Sixteen Mutants of a Nanobody Against a Helix-Turn-Helix Protein

The target is a helix-turn-helix domain-containing protein from Psychrobacter, and the binder is a nanobody.

Target sequence: MLQLPPPHTCLEKLEKAGVNQNDIGLKVGIHQSSISRIQNQLFKRTSWQTVERIQSLYQHVCINKEPLNDFINYEDFIRLEDAEHA

Starting nanobody: QVQLVESGGGLVQAGDSLTLSCAASGRTFSIFGMGWFRQHPGKEREFVASIILSSGRTYYADSVKGRFTISRDDVKNMVYLQMNSLKPEDTAVYYCAAAKHAYGLRLARGYAYWGQGTQVTVSS

Predicted complex (target, then binder):
Amino acid sequence: MLQLPPPHTCLEKLEKAGVNQNDIGLKVGIHQSSISRIQNQLFKRTSWQTVERIQSLYQHVCINKEPLNDFINYEDFIRLEDAEHA
Amino acid sequence: QVQLVESGGGLVQAGDSLTLSCAASGRTFSIFGMGWFRQHPGKEREFVASIILSSGRTYYADSVKGRFTISRDDVKNMVYLQMNSLKPEDTAVYYCAAAKHAYGLRLARGYAYWGQGTQVTVSS
């Protein structure tokens, strides 16, 4: 089973791979300022959902080497989740 | 790049238990989550359970909550579905699936890789 880095490391590697903070925010569903705070470890706790979304994006881009555009945007994901519950 | 093989299906009586297994091979480092779906005769596949491999967090369909448990073996790249208190309506072909992301794990289209399925038949 794959052990993934903490979220601040994932974000650092995403930026090194050329994914800017605005795009990370669209994919993960967090504001750009929250990304910076996570990178600088300024939050006491980051939600499990946010950690999983960040790690999933890192795996997609940095581990699997897949195009950023193939990863679902957060708002589209939420619409799919809402439709499943409806 | 990922192959999934289900096993453990069979014929059981109502009230019995059964454990399904799913072996993942190939580029298993590329999967983020795994799930179980089932297909009743003449119907579309429906979600049963899923697990996020990095955290162990699980999700269940309402129809199986309390009776089914998804679990994993990190070393063997295996995912299991423990099915207790089986009912005739649980009769279906059960599919293992693997996802490359954390989203849509309750939706079949969220999964990139699929096994060939294993038949579970529960007689009254």

Every structure and every effect on binding described here is computed by a model, and nothing was measured in a laboratory; residues are numbered sequentially along each chain.

Problem 1: The first mutant carries I31L, in the nanobody's CDR1. Ile31 only grazes the target's Gln59. Leucine is equally greasy and the same size, but branches differently. Does the swap change the predicted binding?

Solution: Hardly; the mutant comes out level with the starting design, which remains the incumbent. Leu31 now makes a backbone hydrogen bond to Gln59, and the binder's Tyr59 gains one to the target's Glu52. The likely reason for the small effect is that the two side chains are so alike.

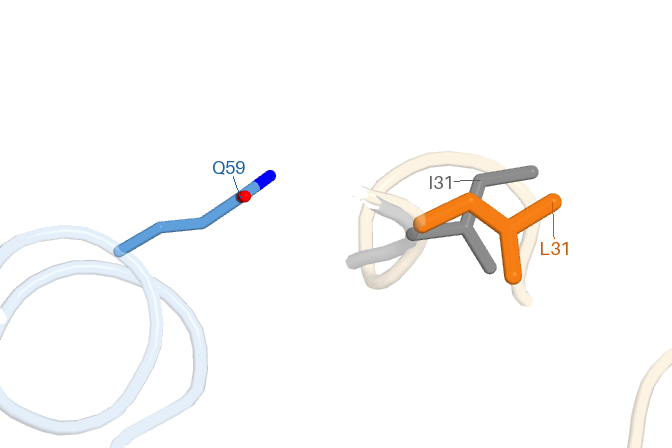
Close-up of I31L, with the old side chain in gray, the new one in orange and the target's Gln59 in blue. Throughout, dashed lines are the polar contacts of just the one model drawn; the text goes by what most predictions agree on, which may be fewer bonds.

Problem 2: Two CDR3 swaps come together, L105S and R109V. Leu105 has no lasting contact with the target, while Arg109 rests against the target's Leu80. What happens when a greasy residue turns polar and a charged one turns greasy?

Solution: The prediction shows no real difference, and the incumbent stays. Ser105 still touches nothing, and Val109 still rests against Leu80. Elsewhere, some hydrogen bonds appear and others vanish, including Tyr103's to the backbone of the target's Lys27. Perhaps these changes offset one another, but the pair cannot be separated.

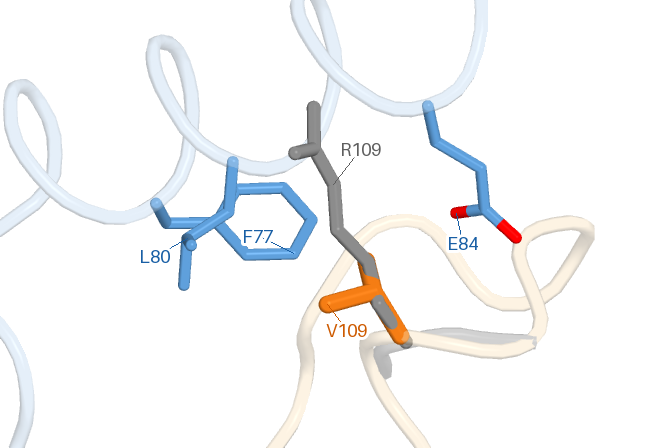
Close-up of R109V, with the old binder laid onto the new pose and the target's Phe77, Leu80 and Glu84 shown.

Problem 3: F32R replaces an aromatic ring in CDR1 with a long, positively charged chain. Phe32 sits against the target's Leu4, Glu52, Gln55 and Ser56. Could a charge near Glu52 make up for the lost ring?

Solution: Apparently not, since this mutant is predicted to bind worse and is dropped. The model cannot place Arg32 with any certainty. A plausible reason is that the greasy contact with Leu4 is lost without a dependable charge pair in return.

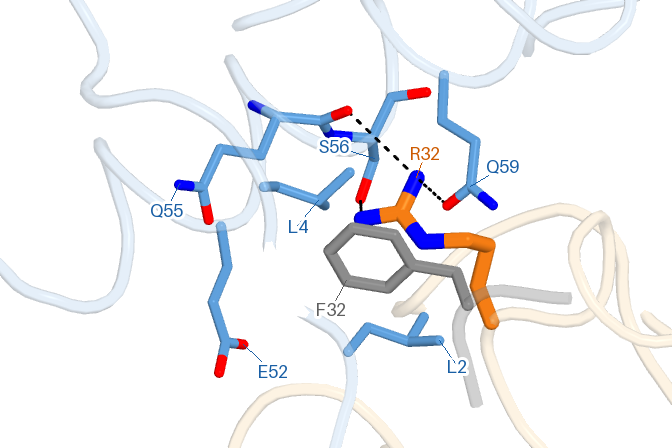
Close-up of F32R, with the target's Leu2, Leu4, Glu52, Gln55, Ser56 and Gln59.

Problem 4: Y59F, beside CDR2, arrives with R106G in CDR3. Tyr59 makes only slight contact with the target's Glu52, and Arg106 with Glu84 and His85. One swap removes a hydroxyl, the other a whole charged side chain. Are they missed?

Solution: Not noticeably: the mutant ties with the incumbent, which is kept. Phe59 now lies against the target's Trp48, a natural partner for an aromatic ring, while Gly106 reaches nothing. The old contacts were slight, which may be why little changes.

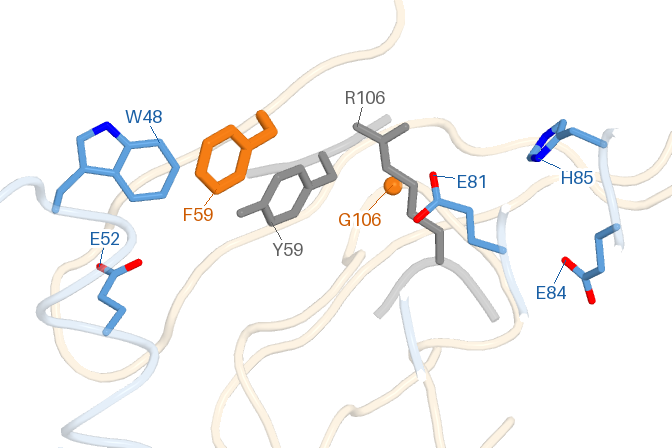
Close-up of Y59F and R106G, with the target's Trp48, Glu52, Glu81, Glu84 and His85.

Problem 5: I52V trims one carbon from a greasy CDR2 side chain. Ile52 packs against the target's Glu52, an acidic residue. Does the smaller side chain help or hurt?

Solution: It comes out ahead in the prediction, so Val52 joins the incumbent. The listed contact is unchanged, as Val52 still packs against Glu52. The contacts therefore do not explain the gain; a slightly better fit for the smaller side chain is only a guess.

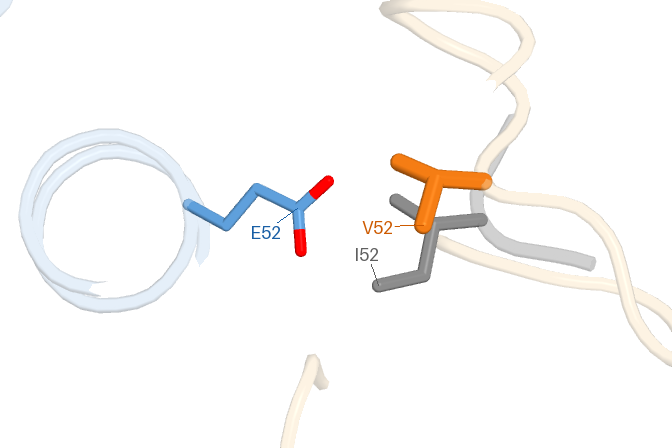
Close-up of I52V beside the target's Glu52.

Problem 6: Y59S shrinks a large aromatic residue to a small polar one. In the incumbent, Tyr59 packs against the target's Trp48 and hydrogen-bonds to its Glu52. Can the interface spare both contacts?

Solution: It seems so, because the mutant is predicted to bind better and becomes the incumbent. Ser59 makes no lasting contact with the target at all. The contact list would suggest a loss, so it offers no explanation here. It does show that more contacts need not mean a better prediction.

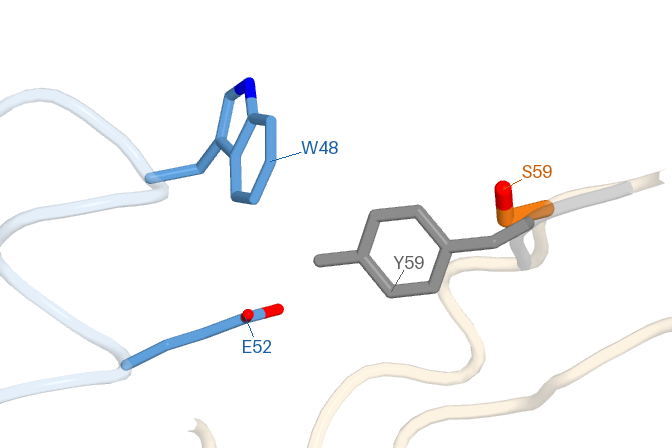
Close-up of Y59S, with the target's Trp48 and Glu52.

Problem 7: A102G removes a single methyl group from CDR3. Ala102 packs against the target's Glu52, and its backbone hydrogen-bonds to Ser56. Glycine has no side chain to pack, but it is smaller and more flexible. Which matters more?

Solution: With glycine the mutant comes out ahead, and the swap is carried forward. The backbone bond to Ser56 survives. Around it, the binder's Arg57 now packs against Glu52 and His101 against the target's Ile72, while Tyr103 trades its bond to the Lys27 backbone for one to the Ile72 backbone. Glycine's small size may let the loop settle closer.

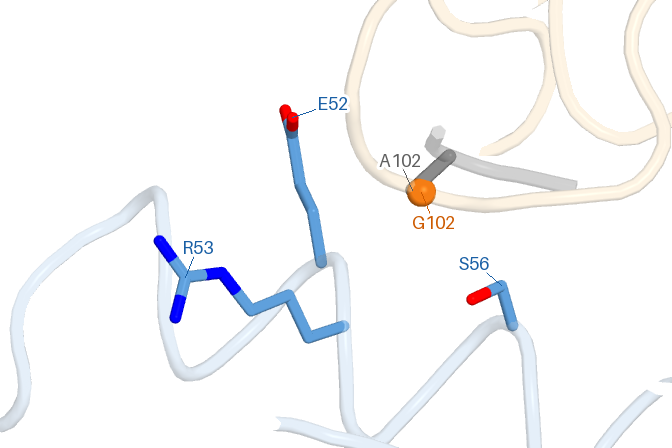
Close-up of A102G, with the target's Glu52, Arg53 and Ser56.

Problem 8: G102S puts a small polar side chain at that same CDR3 position. Gly102 offers the target only its backbone hydrogen bond to Ser56. Might a hydroxyl add something useful?

Solution: The mutant falls far behind in the prediction, and Gly102 stays. Ser102 packs against Glu52, but the bond to Ser56 is gone. So are His101's contact with Ile72 and Tyr103's contacts with the Ile72 backbone and Tyr74. Even a small side chain appears to be too much here.

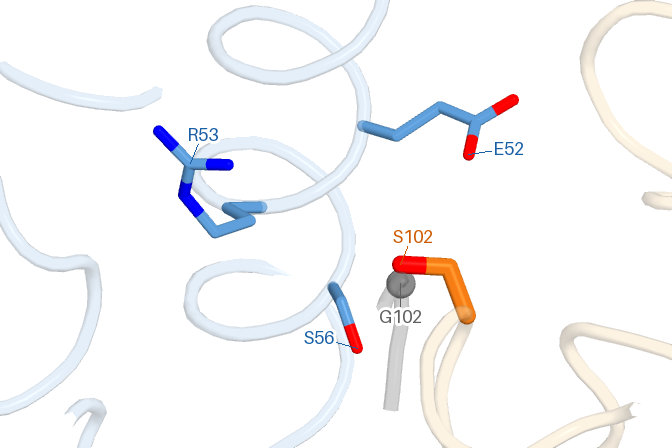
Close-up of G102S, with the target's Glu52, Arg53 and Ser56.

Problem 9: Two swaps add aromatic bulk, L53F in CDR2 and G110Y in CDR3. Leu53 lightly touches the target's Met1, and Gly110 lightly touches its Phe77. Do larger rings earn their space?

Solution: Together they leave the mutant predicted to bind far worse, and neither is kept. Phe53 does no more than Leu53 did. Tyr110 does pack against Phe77, yet His101 loses Phe71 and Ile72, and Arg57 no longer packs against Glu52. Crowding is a possible cause, but which swap is to blame remains open.

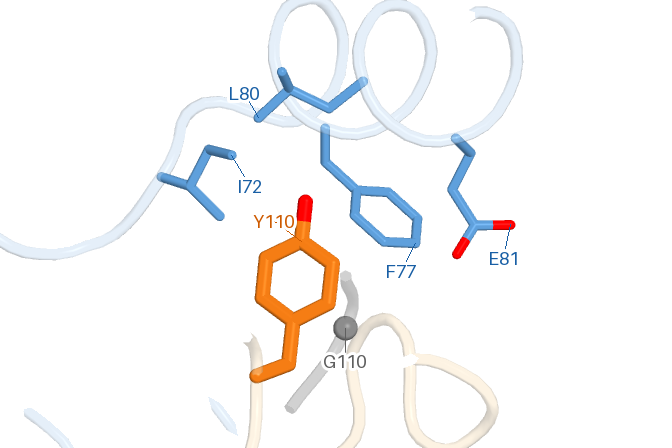
Close-up of G110Y, with the target's Ile72, Phe77, Leu80 and Glu81.

Problem 10: F32W exchanges one aromatic residue in CDR1 for a larger one. Phe32 still sits against Leu4, Glu52, Gln55 and Ser56 of the target. Is more aromatic surface an advantage?

Solution: No, the mutant comes out behind, and Phe32 is retained. Trp32 touches the same four residues, though the binder's Leu107 loses its contact with the target's Phe77. The extra size may be what fits poorly, as the direct contacts show no loss.

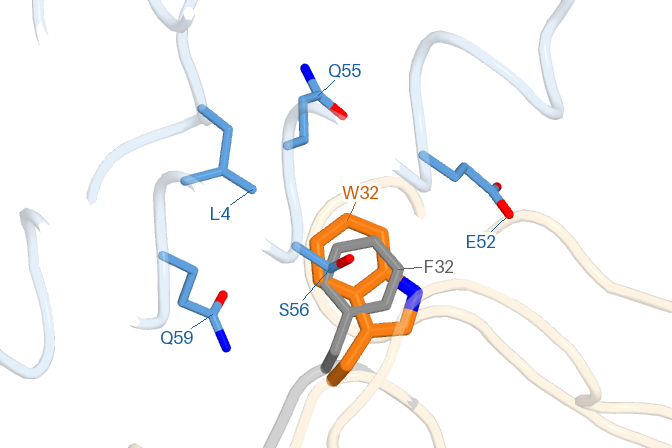
Close-up of F32W, with the target's Leu4, Glu52, Gln55, Ser56 and Gln59.

Problem 11: R109N shortens a CDR3 side chain and removes its positive charge. In the incumbent, Arg109 forms salt bridges with the target's Glu81 and Glu84, hydrogen-bonds to the backbone of Phe77, and packs against Phe77, Leu80 and Glu81. How much does all that count?

Solution: Surprisingly little, since the prediction puts the two designs level; the incumbent keeps Arg109. Asn109 merely brushes Leu80 and Glu84. His101 gains contact with Phe77, and Tyr103 bonds to the Lys27 backbone, which may partly compensate.

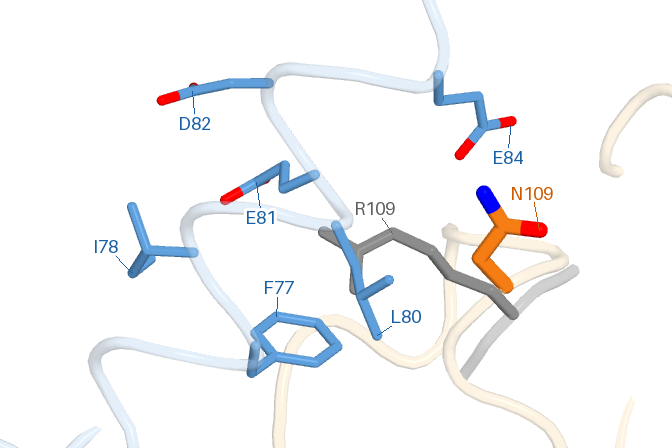
Close-up of R109N, with the target's Phe77, Ile78, Leu80, Glu81, Asp82 and Glu84.

Problem 12: R27L in CDR1 is paired with G102R in CDR3. Arg27 forms a salt bridge with the target's Glu66, and Gly102 makes its backbone bond to Ser56. One charge goes and another arrives elsewhere. Do they balance?

Solution: They do not: this mutant is predicted to bind far worse, and both swaps are discarded. Neither new side chain can be placed with confidence. Losing a charge opposite Glu66 and adding bulk at position 102 could each contribute, but this mutant cannot divide the blame.

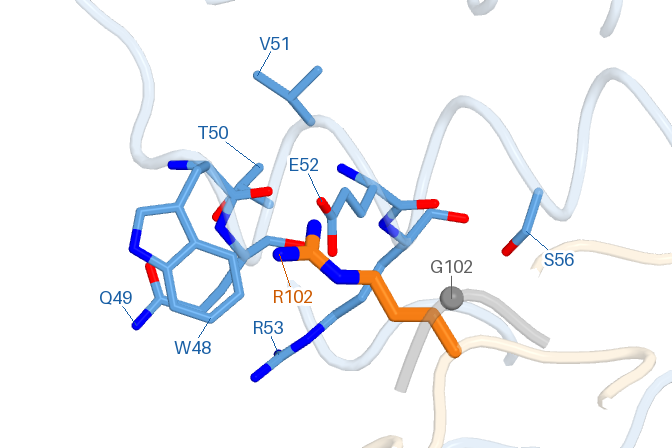
Close-up of G102R, with the mutant laid onto the earlier design's pose and the target's Trp48, Gln49, Thr50, Val51, Glu52, Arg53 and Ser56 shown.

Problem 13: R27I tests CDR1 position 27 by itself. Arg27 again starts with its salt bridge to the target's Glu66, and isoleucine is greasy and uncharged. Does the loss matter on its own?

Solution: It does, with the mutant behind in the prediction and Arg27 kept. Ile27 has no stable partner on the target. Phe29 and Tyr103 pick up new contacts, but Arg109 loses several around Phe77 and Glu81. The missing charge pair with Glu66 is a reasonable explanation.

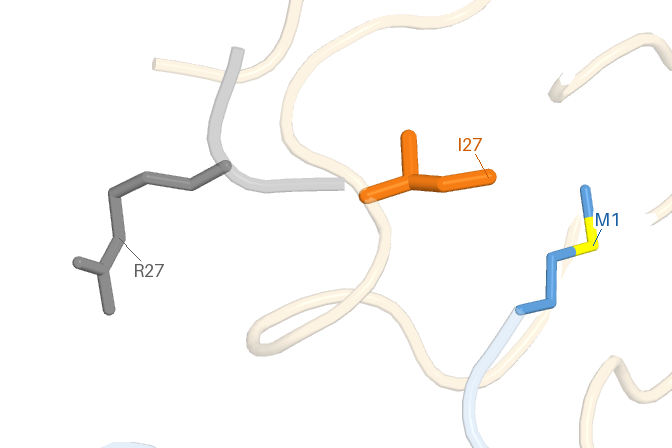
Close-up of R27I, with the old binder laid onto the new pose and the target's Met1 shown.

Problem 14: I31L returns in CDR1, now alongside Y103F in CDR3. Ile31 makes a backbone hydrogen bond to Gln59. Tyr103 packs against the target's Arg53, Phe71, Ile72, Tyr74 and Phe77, and its side chain bonds to the Ile72 backbone. Phe103 would keep the ring but lose the hydroxyl. Is that a fair trade?

Solution: The pair is predicted to bind better, and both swaps enter the incumbent. Leu31 keeps the bond to Gln59. Phe103 gives up Ile72 but still packs against Arg53, Phe71, Tyr74 and Phe77. A greasier ring may suit these aromatic neighbors. I31L alone made little difference in the starting design, which points toward Y103F without proving it.

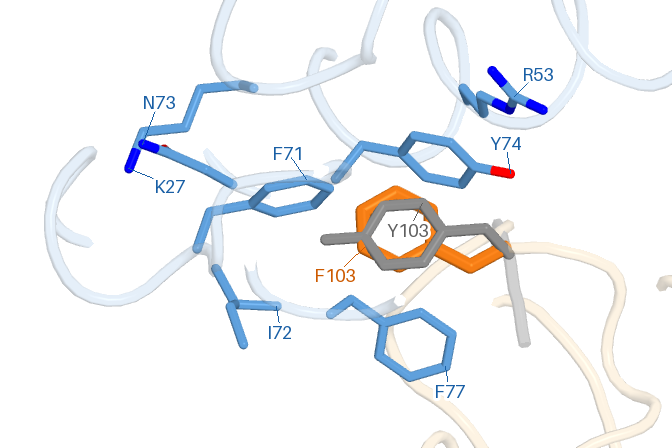
Close-up of Y103F, with the target's Lys27, Arg53, Phe71, Ile72, Asn73, Tyr74 and Phe77.

Problem 15: F29S in CDR1 comes with G102A in CDR3. Phe29 makes a backbone hydrogen bond to Gln59, and Gly102 makes one to Ser56. Can a polar residue at 29 and a methyl group at 102 be tolerated together?

Solution: Roughly, yes; the mutant matches the incumbent without displacing it. Ser29 bonds to the target's Asn64 through both backbone and side chain. Ala102 packs against Glu52 and keeps the Ser56 bond, but Lys100 loses its salt bridge with Glu66. New polar contacts may offset such losses.

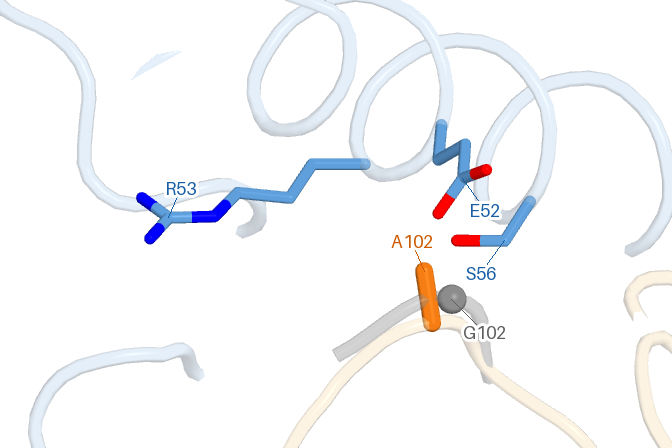
Close-up of G102A from the paired mutant, with the target's Glu52, Arg53 and Ser56.

Problem 16: G102A is now made alone in the same incumbent. Gly102 once more contributes its backbone bond to Ser56. Without F29S, how does the methyl group fare?

Solution: This time the mutant comes out behind, and Gly102 remains. Ala102 packs against Glu52 but loses the Ser56 bond, while His101 loses Ile72 and Leu107 loses Phe77. The added methyl probably disturbs the loop's fit.

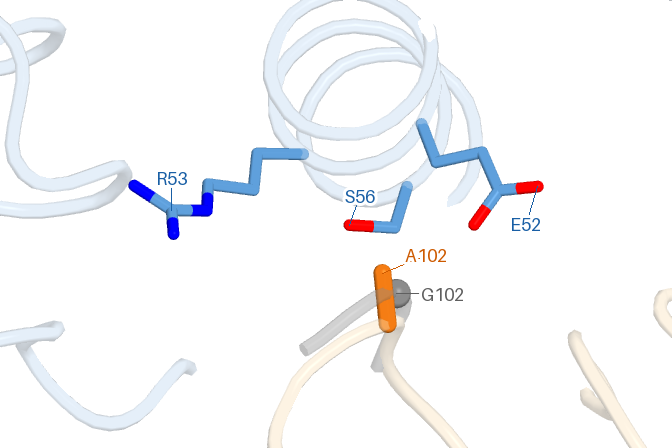
Close-up of G102A made alone, with the target's Glu52, Arg53 and Ser56.

The overall best is the mutant from Problem 14, which carries I31L, I52V, Y59S, A102G and Y103F and is predicted to bind far better than the starting design.

Final nanobody: QVQLVESGGGLVQAGDSLTLSCAASGRTFSLFGMGWFRQHPGKEREFVASIVLSSGRTSYADSVKGRFTISRDDVKNMVYLQMNSLKPEDTAVYYCAAAKHGFGLRLARGYAYWGQGTQVTVSS

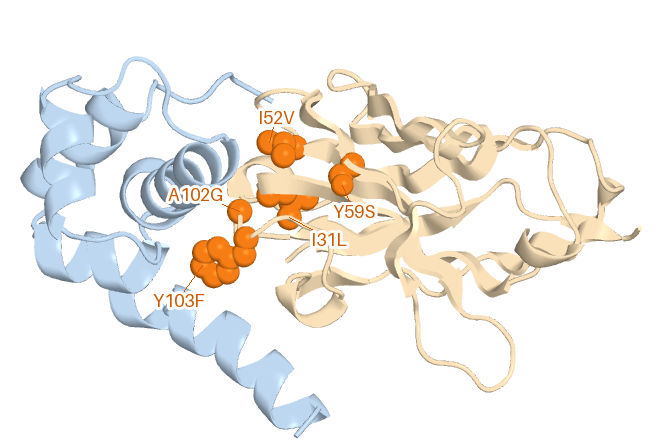
The whole final complex, with the target in pale blue, the binder in pale orange and the side chains that differ from the start as orange spheres.

What does this target want from a binder? The predictions favor phenylalanine at position 32, against Leu4, Glu52, Gln55 and Ser56; both a charged and a larger aromatic replacement fall behind. They favor glycine at 102, where the backbone meets Ser56. Alanine and serine do worse there alone, and arginine does badly in company, so side chains are best avoided, although alanine paired with F29S holds level.

Position 103 suits an aromatic ring facing Arg53, Phe71, Tyr74 and Phe77, with phenylalanine probably preferred to tyrosine. At 27, a positive charge seems worth keeping near Glu66, even though that salt bridge is absent from the final model's main contacts. Lys100 and Arg57 also pair with acidic residues, Glu66 and Glu52, but neither was varied.

Small residues are favored at 52 and 59, valine and serine respectively, for reasons the contacts leave unclear. Position 31 accepts isoleucine or leucine. Position 109 is forgiving: asparagine alone, and valine alongside L105S, both come out level with arginine. Finally, added bulk at 53 and 110 together is best avoided, though which one does the harm is unknown.